Engineer: The target is a carrier domain-containing protein from Janthinobacterium.

Target sequence: MNLFEQCLVDLLADLTNAERGAISLTTTLDQQGVDSFVALRLARAIHDRTGIELELETLFDYPSVRQLAQHLQARAAQTAGAV

Starting antibody Fv: VH: QVQLVQSGAEVKKPGASVKLSCKASGFTFTDHYISWVRQAPGQGLEWMGEIDPEDGETNYAQKFQGRVTITADTSTSTAYMELSSLRSEDTAVYYCAREAGLKPSRGRLYFRLGFESWGQGTLVTVSS VL: DIQMTQSPSSLSASVGDKVTITCHASQGGFTLVAWYQQKPGKAPKPLIYAASILASGVPSRFSGGGSGADYTLTISSLQPEDFATYYCQQYYKGRWTFGQGTKVEIK

Predicted complex (target, then binder):
């Protein structure tokens, strides 16, 4: 499990009051209790730690923990190489 | 190539102020955050604050709030750091550093990853 | 607000040794830790971003890992040029924090 997957699991478990083991990497976020309110709180928690402004549209494009984490990992690598 | 060239060494007495400069070249100055980091002799790195050169907004470490002022002049691509009410414990090498990657823009994902390019450092000595 | 504590504060090792340096954040949870190398009289040089992404030009013997509150920098086979002090760094809510540093001496 990569850094972004572990981060998203931890944040979602906290925001949805679920055990970490109950968070699925492959099931869509909305099927795991992420409505628009939880999504905004997730985006805020990510922004606090990364500086990125995660748009809700990104959650539709990458609707599972695995897909979103892979996207974030790729963007971090691109940012690190962009200079 | 990317360069950050800092002003020369300073010797100050307690109670004085010092203003250091950091001239940037090889990149678009307004596209990157600039930070100031200091290092007392034999000690570790200590982040002091940052500036967004585009709009002049700053963030300061709590320890330096009220004593540090960071500014930028976009016409000369130069960042400045002024530290007031100097004490002997302010004796340190002061670095400017450019953040890795571009500043956030609307609709783009941008990570605050850390610092990529550093100036050569400026020694400030505060002695009575 | 977040404090970064490195372990050990210093170490001595031989060329070819595997060296591991740890960084502990006072606040748990996700952290995009960066790692820097600093040689005497020089500005720091970036090694790792986002806990595990090698900065440009950094040899593959360097690697990073960890999650939550605990992060590591590993040198798989220590070389003479790796004598330096190493710092971790993180970002939280508009502020950066460095660890106190780990001095690596080659014996």
């Amino acid at each position: 499990m990569n850094l972004f997957e572990q981060c998203l699991v931890d944040l979602l478990a906290d925001l949805t009051n679920a055990e970490r083991g109950a968070i699925s990497l492959t099931t869509t976020l909305d099927q795991q209790g992420v409505d628009s309110f939880v999504a905004l709180r997730l985006a805020r928690a990510i922004h606090d730690r990364t500086g990125i402004e995660l748009e809700l549209e990104t959650l539709f494009d990458y609707p599972s923990v695995r897909q979103l984490a892979q996207h974030l990992q790729a963007r971090a690598a691109q940012t690190a190489g962009a200079v | 190539q990317v360069q950050l060239v800092q002003s020369g060494a300073e010797v100050k007495k307690p109670g004085a102020s010092v203003k250091l400069s950091c001239k940037a070249s090889g990149f678009t100055f307004t596209d990157h955050y600039i930070s100031w980091v200091r290092q007392a002799p034999g000690q570790g790195l200590e982040w002091m604050g940052e500036i967004d050169p585009e709009d002049g907004e700053t963030n300061y470490a709590q320890k330096f709030q009220g004593r540090v002022t960071i500014t930028a002049d976009t016409s000369t691509s130069t960042a400045y750091m002024e530290l007031s009410s100097l004490r002997s414990e302010d004796t340190a090498v002061y670095y400017c550093a450019r953040e890795a990657g571009l500043k956030p823009s609307r609709g783009r994902l941008y990570f605050r990853l850390g610092f990529e390019s550093w100036g050569q450092g400026t020694l400030v000595t505060v002695s009575s | 607000d977040i404090q970064m504590t490195q372990s050990p504060s210093s170490l001595s090792a031989s060329v070819g040794d595997k060296v591991t340096i740890t960084c502990h954040a006072s606040q748990g949870g996700f952290t995009l830790v960066a790692w820097y190398q600093q040689k005497p009289g020089k500005a720091p040089k970036p090694l790792i971003y986002a806990a595990s992404i090698l900065a440009s030009g950094v040899p593959s013997r360097f690697s990073g890992g960890g999650s939550g509150a605990d992060y590591t920098l590993t040198i798989s086979s220590l070389q003479p040029e790796d004598f330096a002090t190493y710092y971790c760094q993180q970002y939280y809510k508009g502020r950066w924090t460095f660890g106190q540093g780990t001095k690596v001496e080659i014996k």

Analyst: Every structure and binding outcome here is a computed prediction, with no experiment behind it.

Engineer: Numbering each chain sequentially, with H: for heavy and L: for light, what does L:Gly29Asp do?

Analyst: Computed binding stays about level, so the parent sequence stands. The glycine in CDR-L1 has no steady contact, while aspartate forms a salt bridge with target Arg49. Meanwhile L:Tyr91 loses target Gly51. An attractive charge pair alone need not improve an interface.

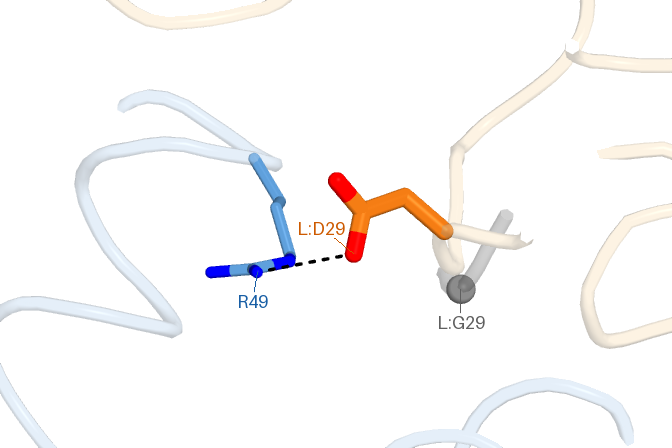
L:Gly29Asp beside target Arg49, with the old side chain gray, the new one orange and target residues blue. Dashes in these pictures mark polar contacts in a single prediction; some don't hold up in repeat predictions, and the text doesn't count them.

Engineer: What about L:Val33Ile + L:Lys93Glu?

Analyst: That design is predicted to bind far more weakly and is dropped. Neither residue at L:33 touches the target steadily. In CDR-L3, L:Glu93 keeps lysine's backbone hydrogen bond to target Asp48 but brings a like charge close to it, and other contacts along target residues 48 to 50 disappear. Repulsion is plausible, though the mutations aren't separated.

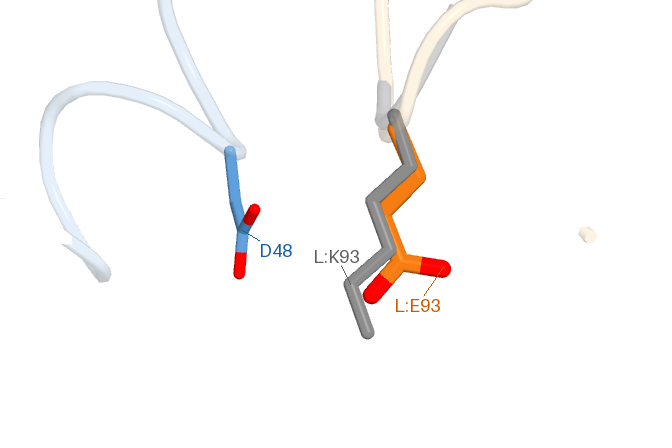
L:Lys93Glu with target Asp48.

Engineer: And H:Phe111Asn?

Analyst: Computed binding goes down, so phenylalanine stays. Its ring, in CDR-H3, nestles among target Phe4, Thr50, Ile52, Leu72, Arg75, Ala76 and Thr79. Asparagine retains only Ile52 and Thr79. A small polar side chain probably cannot fill this largely nonpolar pocket.

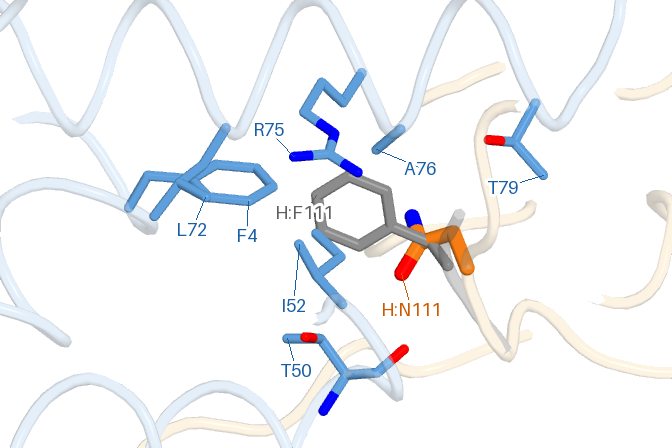
H:Phe111Asn among target Phe4, Thr50, Ile52, Leu72, Arg75, Ala76 and Thr79.

Engineer: How does L:Gly29Asp + L:Phe30Tyr fare?

Analyst: It comes out ahead in the prediction and becomes the parent sequence. L:Phe30 lies against target Leu3, Phe4, Cys7, Arg49 and Thr50. Tyrosine instead meets Leu3, Gln6, Cys7 and Asp10, hydrogen bonding to that aspartate. L:Asp29 makes a salt bridge and a backbone hydrogen bond with target Arg49, despite sitting near Asp10's like charge, and L:Thr31 also reaches Arg49. Since L:Gly29Asp alone is neutral, the tyrosine seems to matter, either by itself or in partnership with the aspartate.

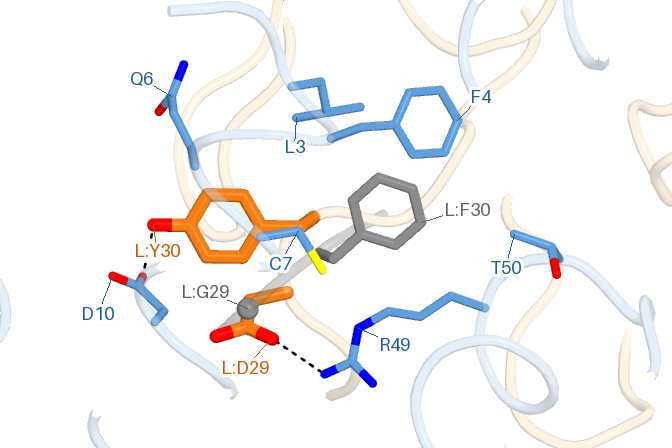
L:Gly29Asp + L:Phe30Tyr with target Leu3, Phe4, Gln6, Cys7, Asp10, Arg49 and Thr50.

Engineer: What happens with H:Glu116Val + L:Ala50Leu?

Analyst: Computed binding drops sharply, and the pair is discarded. H:Glu116 in CDR-H3 touches target Val83 in the parent sequence, while L:Ala50 in CDR-L2 has no steady contact. The variant cannot be placed reliably on the target. Leucine might crowd the interface, but there are no dependable new contacts to test that idea.

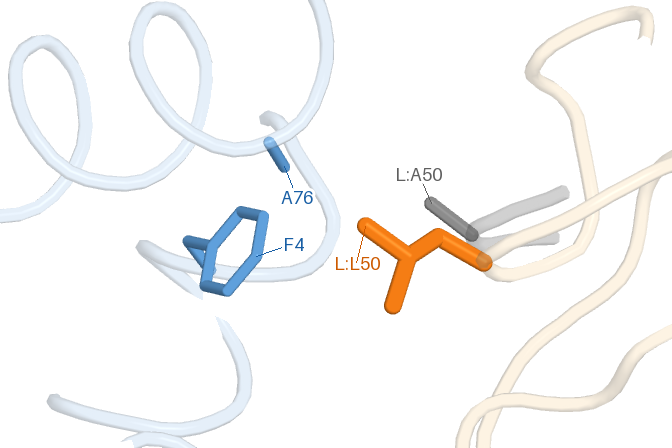
L:Ala50Leu with target Phe4 and Ala76.

Engineer: Does H:His32Tyr change anything?

Analyst: It is predicted to be harmless but no real help, so histidine remains. Neither side chain at this CDR-H1 position holds a contact with the target. H:Pro104 picks up target Gly51, without evident benefit.

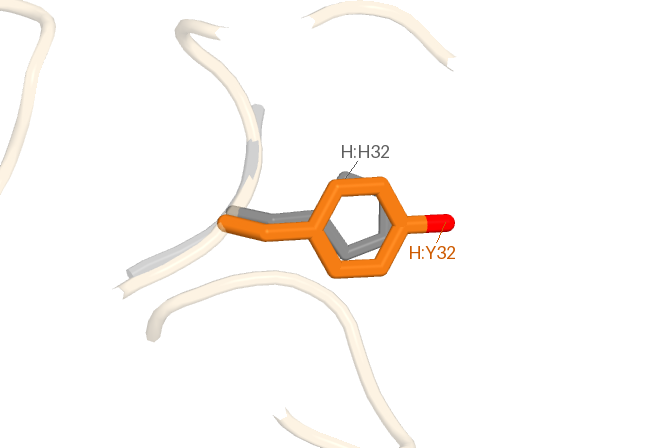
H:His32Tyr, with no target residue close enough to draw.

Engineer: And H:Arg108Asn?

Analyst: This design is predicted to bind more tightly, and it takes over as the parent sequence. The CDR-H3 arginine only grazes target Arg75, and asparagine has no steady contact. Removing a positive charge near another may help, or the loop may settle differently, but the contacts alone don't explain the gain.

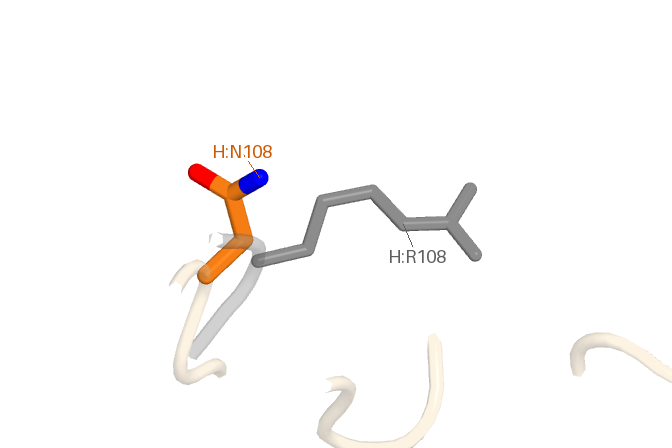
H:Arg108Asn, with no target residue near enough to be shown.

Engineer: What comes of H:Leu109Asp + L:Tyr91Phe?

Analyst: It falls far behind in the prediction and isn't kept. H:Leu109 rests against target Ile52 and Arg75, whereas aspartate keeps only Ile52, forming no salt bridge with the arginine. L:Tyr91 in CDR-L3 covers target Arg49, Thr50 and Gly51, and phenylalanine loses Arg49. H:Tyr110 and H:Phe111 also let go of target Thr79. A charge beside nonpolar Ile52 could be costly, as could the missing hydroxyl.

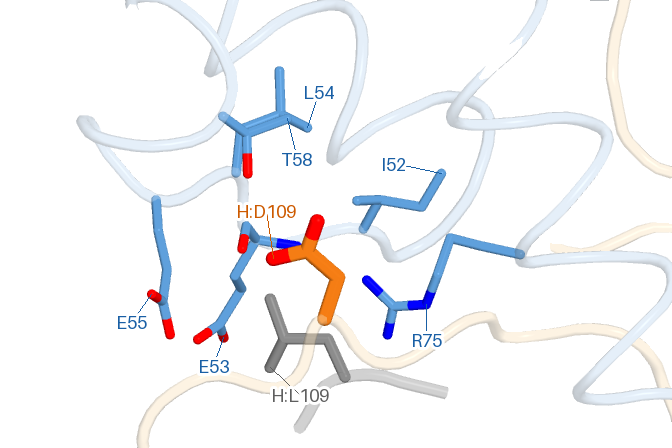
H:Leu109Asp with target Ile52, Glu53, Leu54, Glu55, Thr58 and Arg75.

Engineer: What does L:Tyr91Arg do?

Analyst: Computed binding goes down a long way, so tyrosine stays. Arginine loses the ring's hold on target Arg49, Thr50 and Gly51 and finds no steady replacement. H:Leu109 gains target Leu54 and Leu72, but H:Tyr110 loses Thr79, and H:Phe111 loses both Thr50 and its backbone hydrogen bond to Thr79. This single mutation suggests that the tyrosine also helps position CDR-H3.

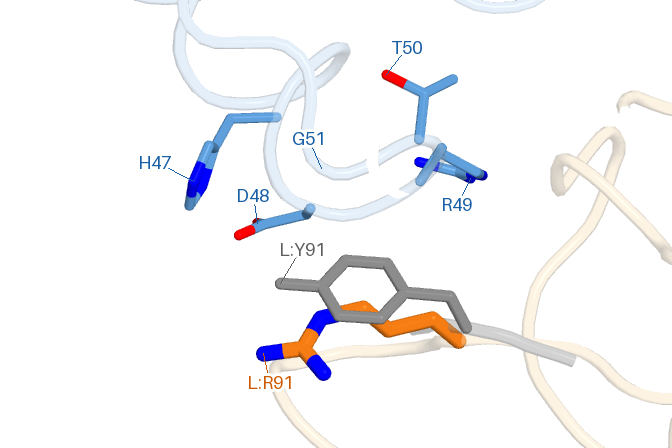
L:Tyr91Arg with target His47, Asp48, Arg49, Thr50 and Gly51.

Engineer: How about H:Phe111Tyr + L:Ile53Arg?

Analyst: The pair is predicted to be very harmful and is set aside. H:Tyr111 stays in the pocket and hydrogen bonds to the backbone of target Leu72, but gives up Phe4 and the bond to Thr79. In CDR-L2, L:Ile53 lies over target Ala76 and Ala77, while arginine keeps only Ala77. Both mutations add polarity at nonpolar surfaces, so either could be responsible.

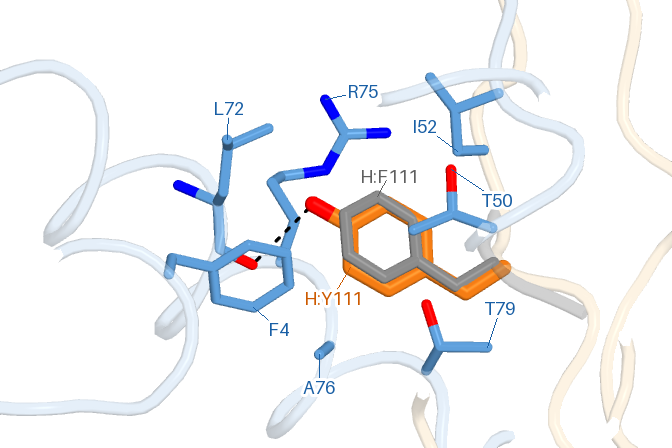
H:Phe111Tyr among target Phe4, Thr50, Ile52, Leu72, Arg75, Ala76 and Thr79.

Engineer: And H:Arg112Ser + L:Thr31Arg?

Analyst: Predicted binding is much weaker, and the parent sequence is unchanged. H:Arg112 leans on target Thr50 and shares a backbone-to-backbone hydrogen bond with it. L:Thr31 just brushes target Leu3 and Arg49. The variant has no trustworthy bound arrangement. Serine could make the same backbone bond in principle, so lost side-chain bulk or a new positive charge near Arg49 are possible causes.

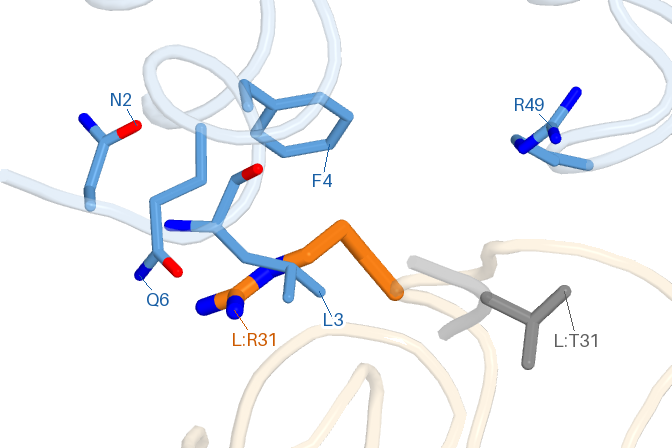
L:Thr31Arg, overlaid on the parent sequence's pose, with target Asn2, Leu3, Phe4, Gln6 and Arg49.

Engineer: What is the result of L:Ala51Lys + L:Ile53Asn?

Analyst: It comes out far behind in the prediction and goes no further. L:Ala51 lightly touches target Leu3, and L:Ile53 covers target Ala76 and Ala77. The variant's position on the target is uncertain. Polar side chains may suit these nonpolar neighbors poorly, which would fit the L:Ile53Arg design too, though neither isolates that position.

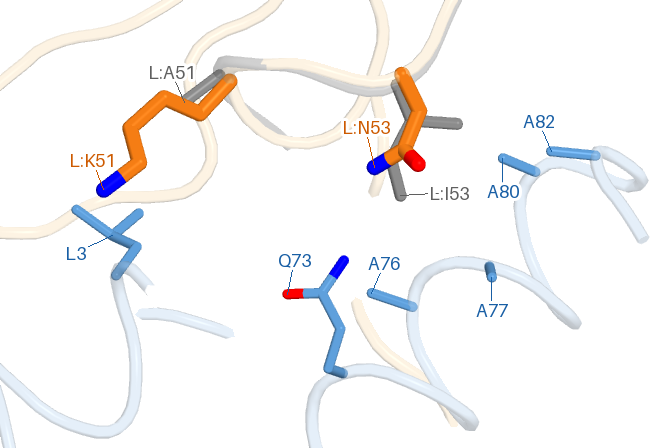
L:Ala51Lys + L:Ile53Asn, overlaid on the parent sequence's pose, with target Leu3, Gln73, Ala76, Ala77, Ala80 and Ala82.

Engineer: What about H:Leu113Phe?

Analyst: Computed binding goes down, so leucine is retained. This CDR-H3 residue sits against target Thr79 and Ala80. Phenylalanine keeps both and adds Ala76, and H:Glu116 reaches target Val83. However, H:Leu109 loses target Ile52 and L:Tyr49 loses Ala80. The larger ring may gain its contact by displacing its neighbors.

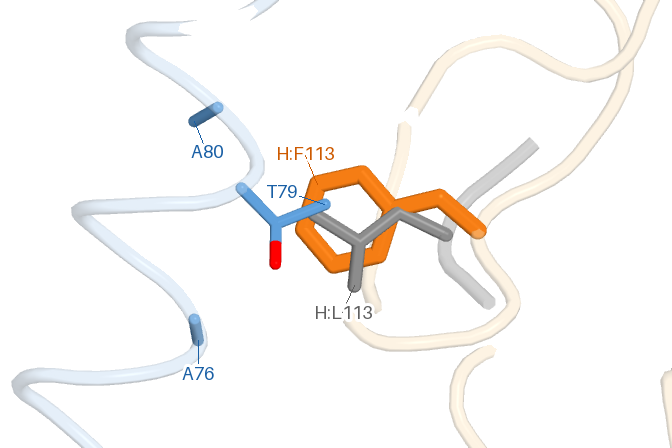
H:Leu113Phe with target Ala76, Thr79 and Ala80.

Engineer: And L:Asp29Lys + L:Lys93Glu?

Analyst: That design is predicted to bind much more weakly and isn't carried forward. L:Lys29 preserves the backbone hydrogen bond to target Arg49 and removes the like-charge pairing with Asp10, but forfeits the salt bridge. L:Glu93 again puts a negative charge by target Asp48, and CDR-H3 loses contacts with target Thr79. Both reversals look electrostatically unfavorable, although their shares are unknown.

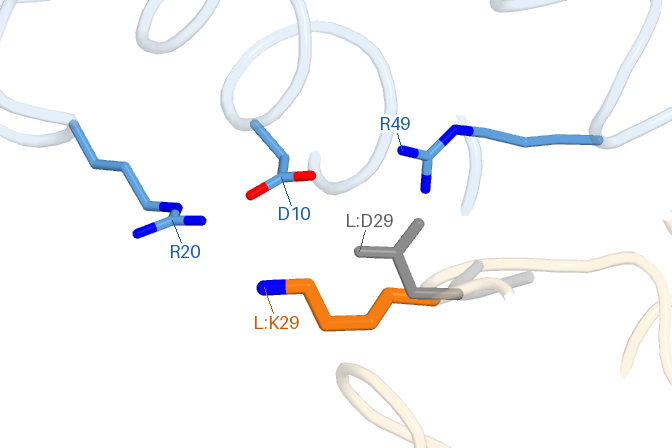
L:Asp29Lys with target Asp10, Arg20 and Arg49.

Engineer: How does L:Asp29Glu + L:Tyr91Asp do?

Analyst: Computed binding falls steeply, leaving the parent sequence in place. No reliable complex emerges. Glutamate keeps the charge that pairs with target Arg49 but lengthens its reach, while L:Asp91 removes the ring covering target Arg49, Thr50 and Gly51. Given the L:Tyr91Arg result, I suspect the lost ring, but cannot clear the glutamate.

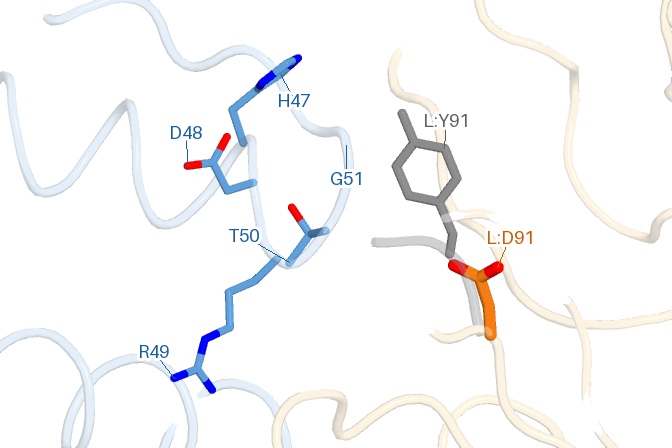
L:Tyr91Asp with target His47, Asp48, Arg49, Thr50 and Gly51.

Engineer: Which design is best overall?

Analyst: The one carrying L:Gly29Asp + L:Phe30Tyr + H:Arg108Asn. It is predicted to bind far more tightly than the starting antibody, with a confidently modelled interface.

Final sequence: VH: QVQLVQSGAEVKKPGASVKLSCKASGFTFTDHYISWVRQAPGQGLEWMGEIDPEDGETNYAQKFQGRVTITADTSTSTAYMELSSLRSEDTAVYYCAREAGLKPSRGNLYFRLGFESWGQGTLVTVSS VL: DIQMTQSPSSLSASVGDKVTITCHASQGDYTLVAWYQQKPGKAPKPLIYAASILASGVPSRFSGGGSGADYTLTISSLQPEDFATYYCQQYYKGRWTFGQGTKVEIK

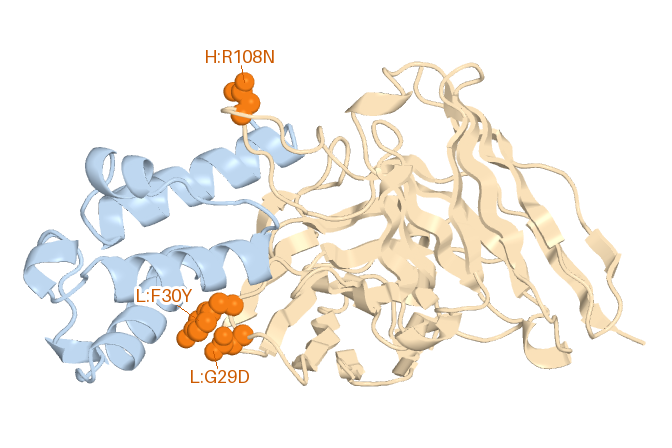
The whole final complex, with the target pale blue, the binder pale orange and side chains that differ from the start as orange spheres.

Engineer: So what does this target want from a binder?

Analyst: The predictions favor a nonpolar center, with H:Phe111 filling the pocket around target Phe4, Ile52 and Leu72. Beside it, they favor leucines at H:109 and H:113, and L:Ile53 over target Ala76 and Ala77. Along target Asp48 to Gly51, they favor the ring of L:Tyr91, with backbone hydrogen bonds from L:Lys93 and H:Arg112. At the edge, the preferred pairing is L:Tyr30 bonded to target Asp10 and L:Asp29 bridging to Arg49, while H:108 does better as asparagine than arginine.

The clearest things to avoid are a small polar residue at H:111, arginine at L:91 and a bulkier ring at H:113. Paired mutations also argue, less directly, against a negative charge near target Asp48 and polar replacements at H:109 or L:53. A new contact alone does not assure better predicted binding, especially when existing ones are lost.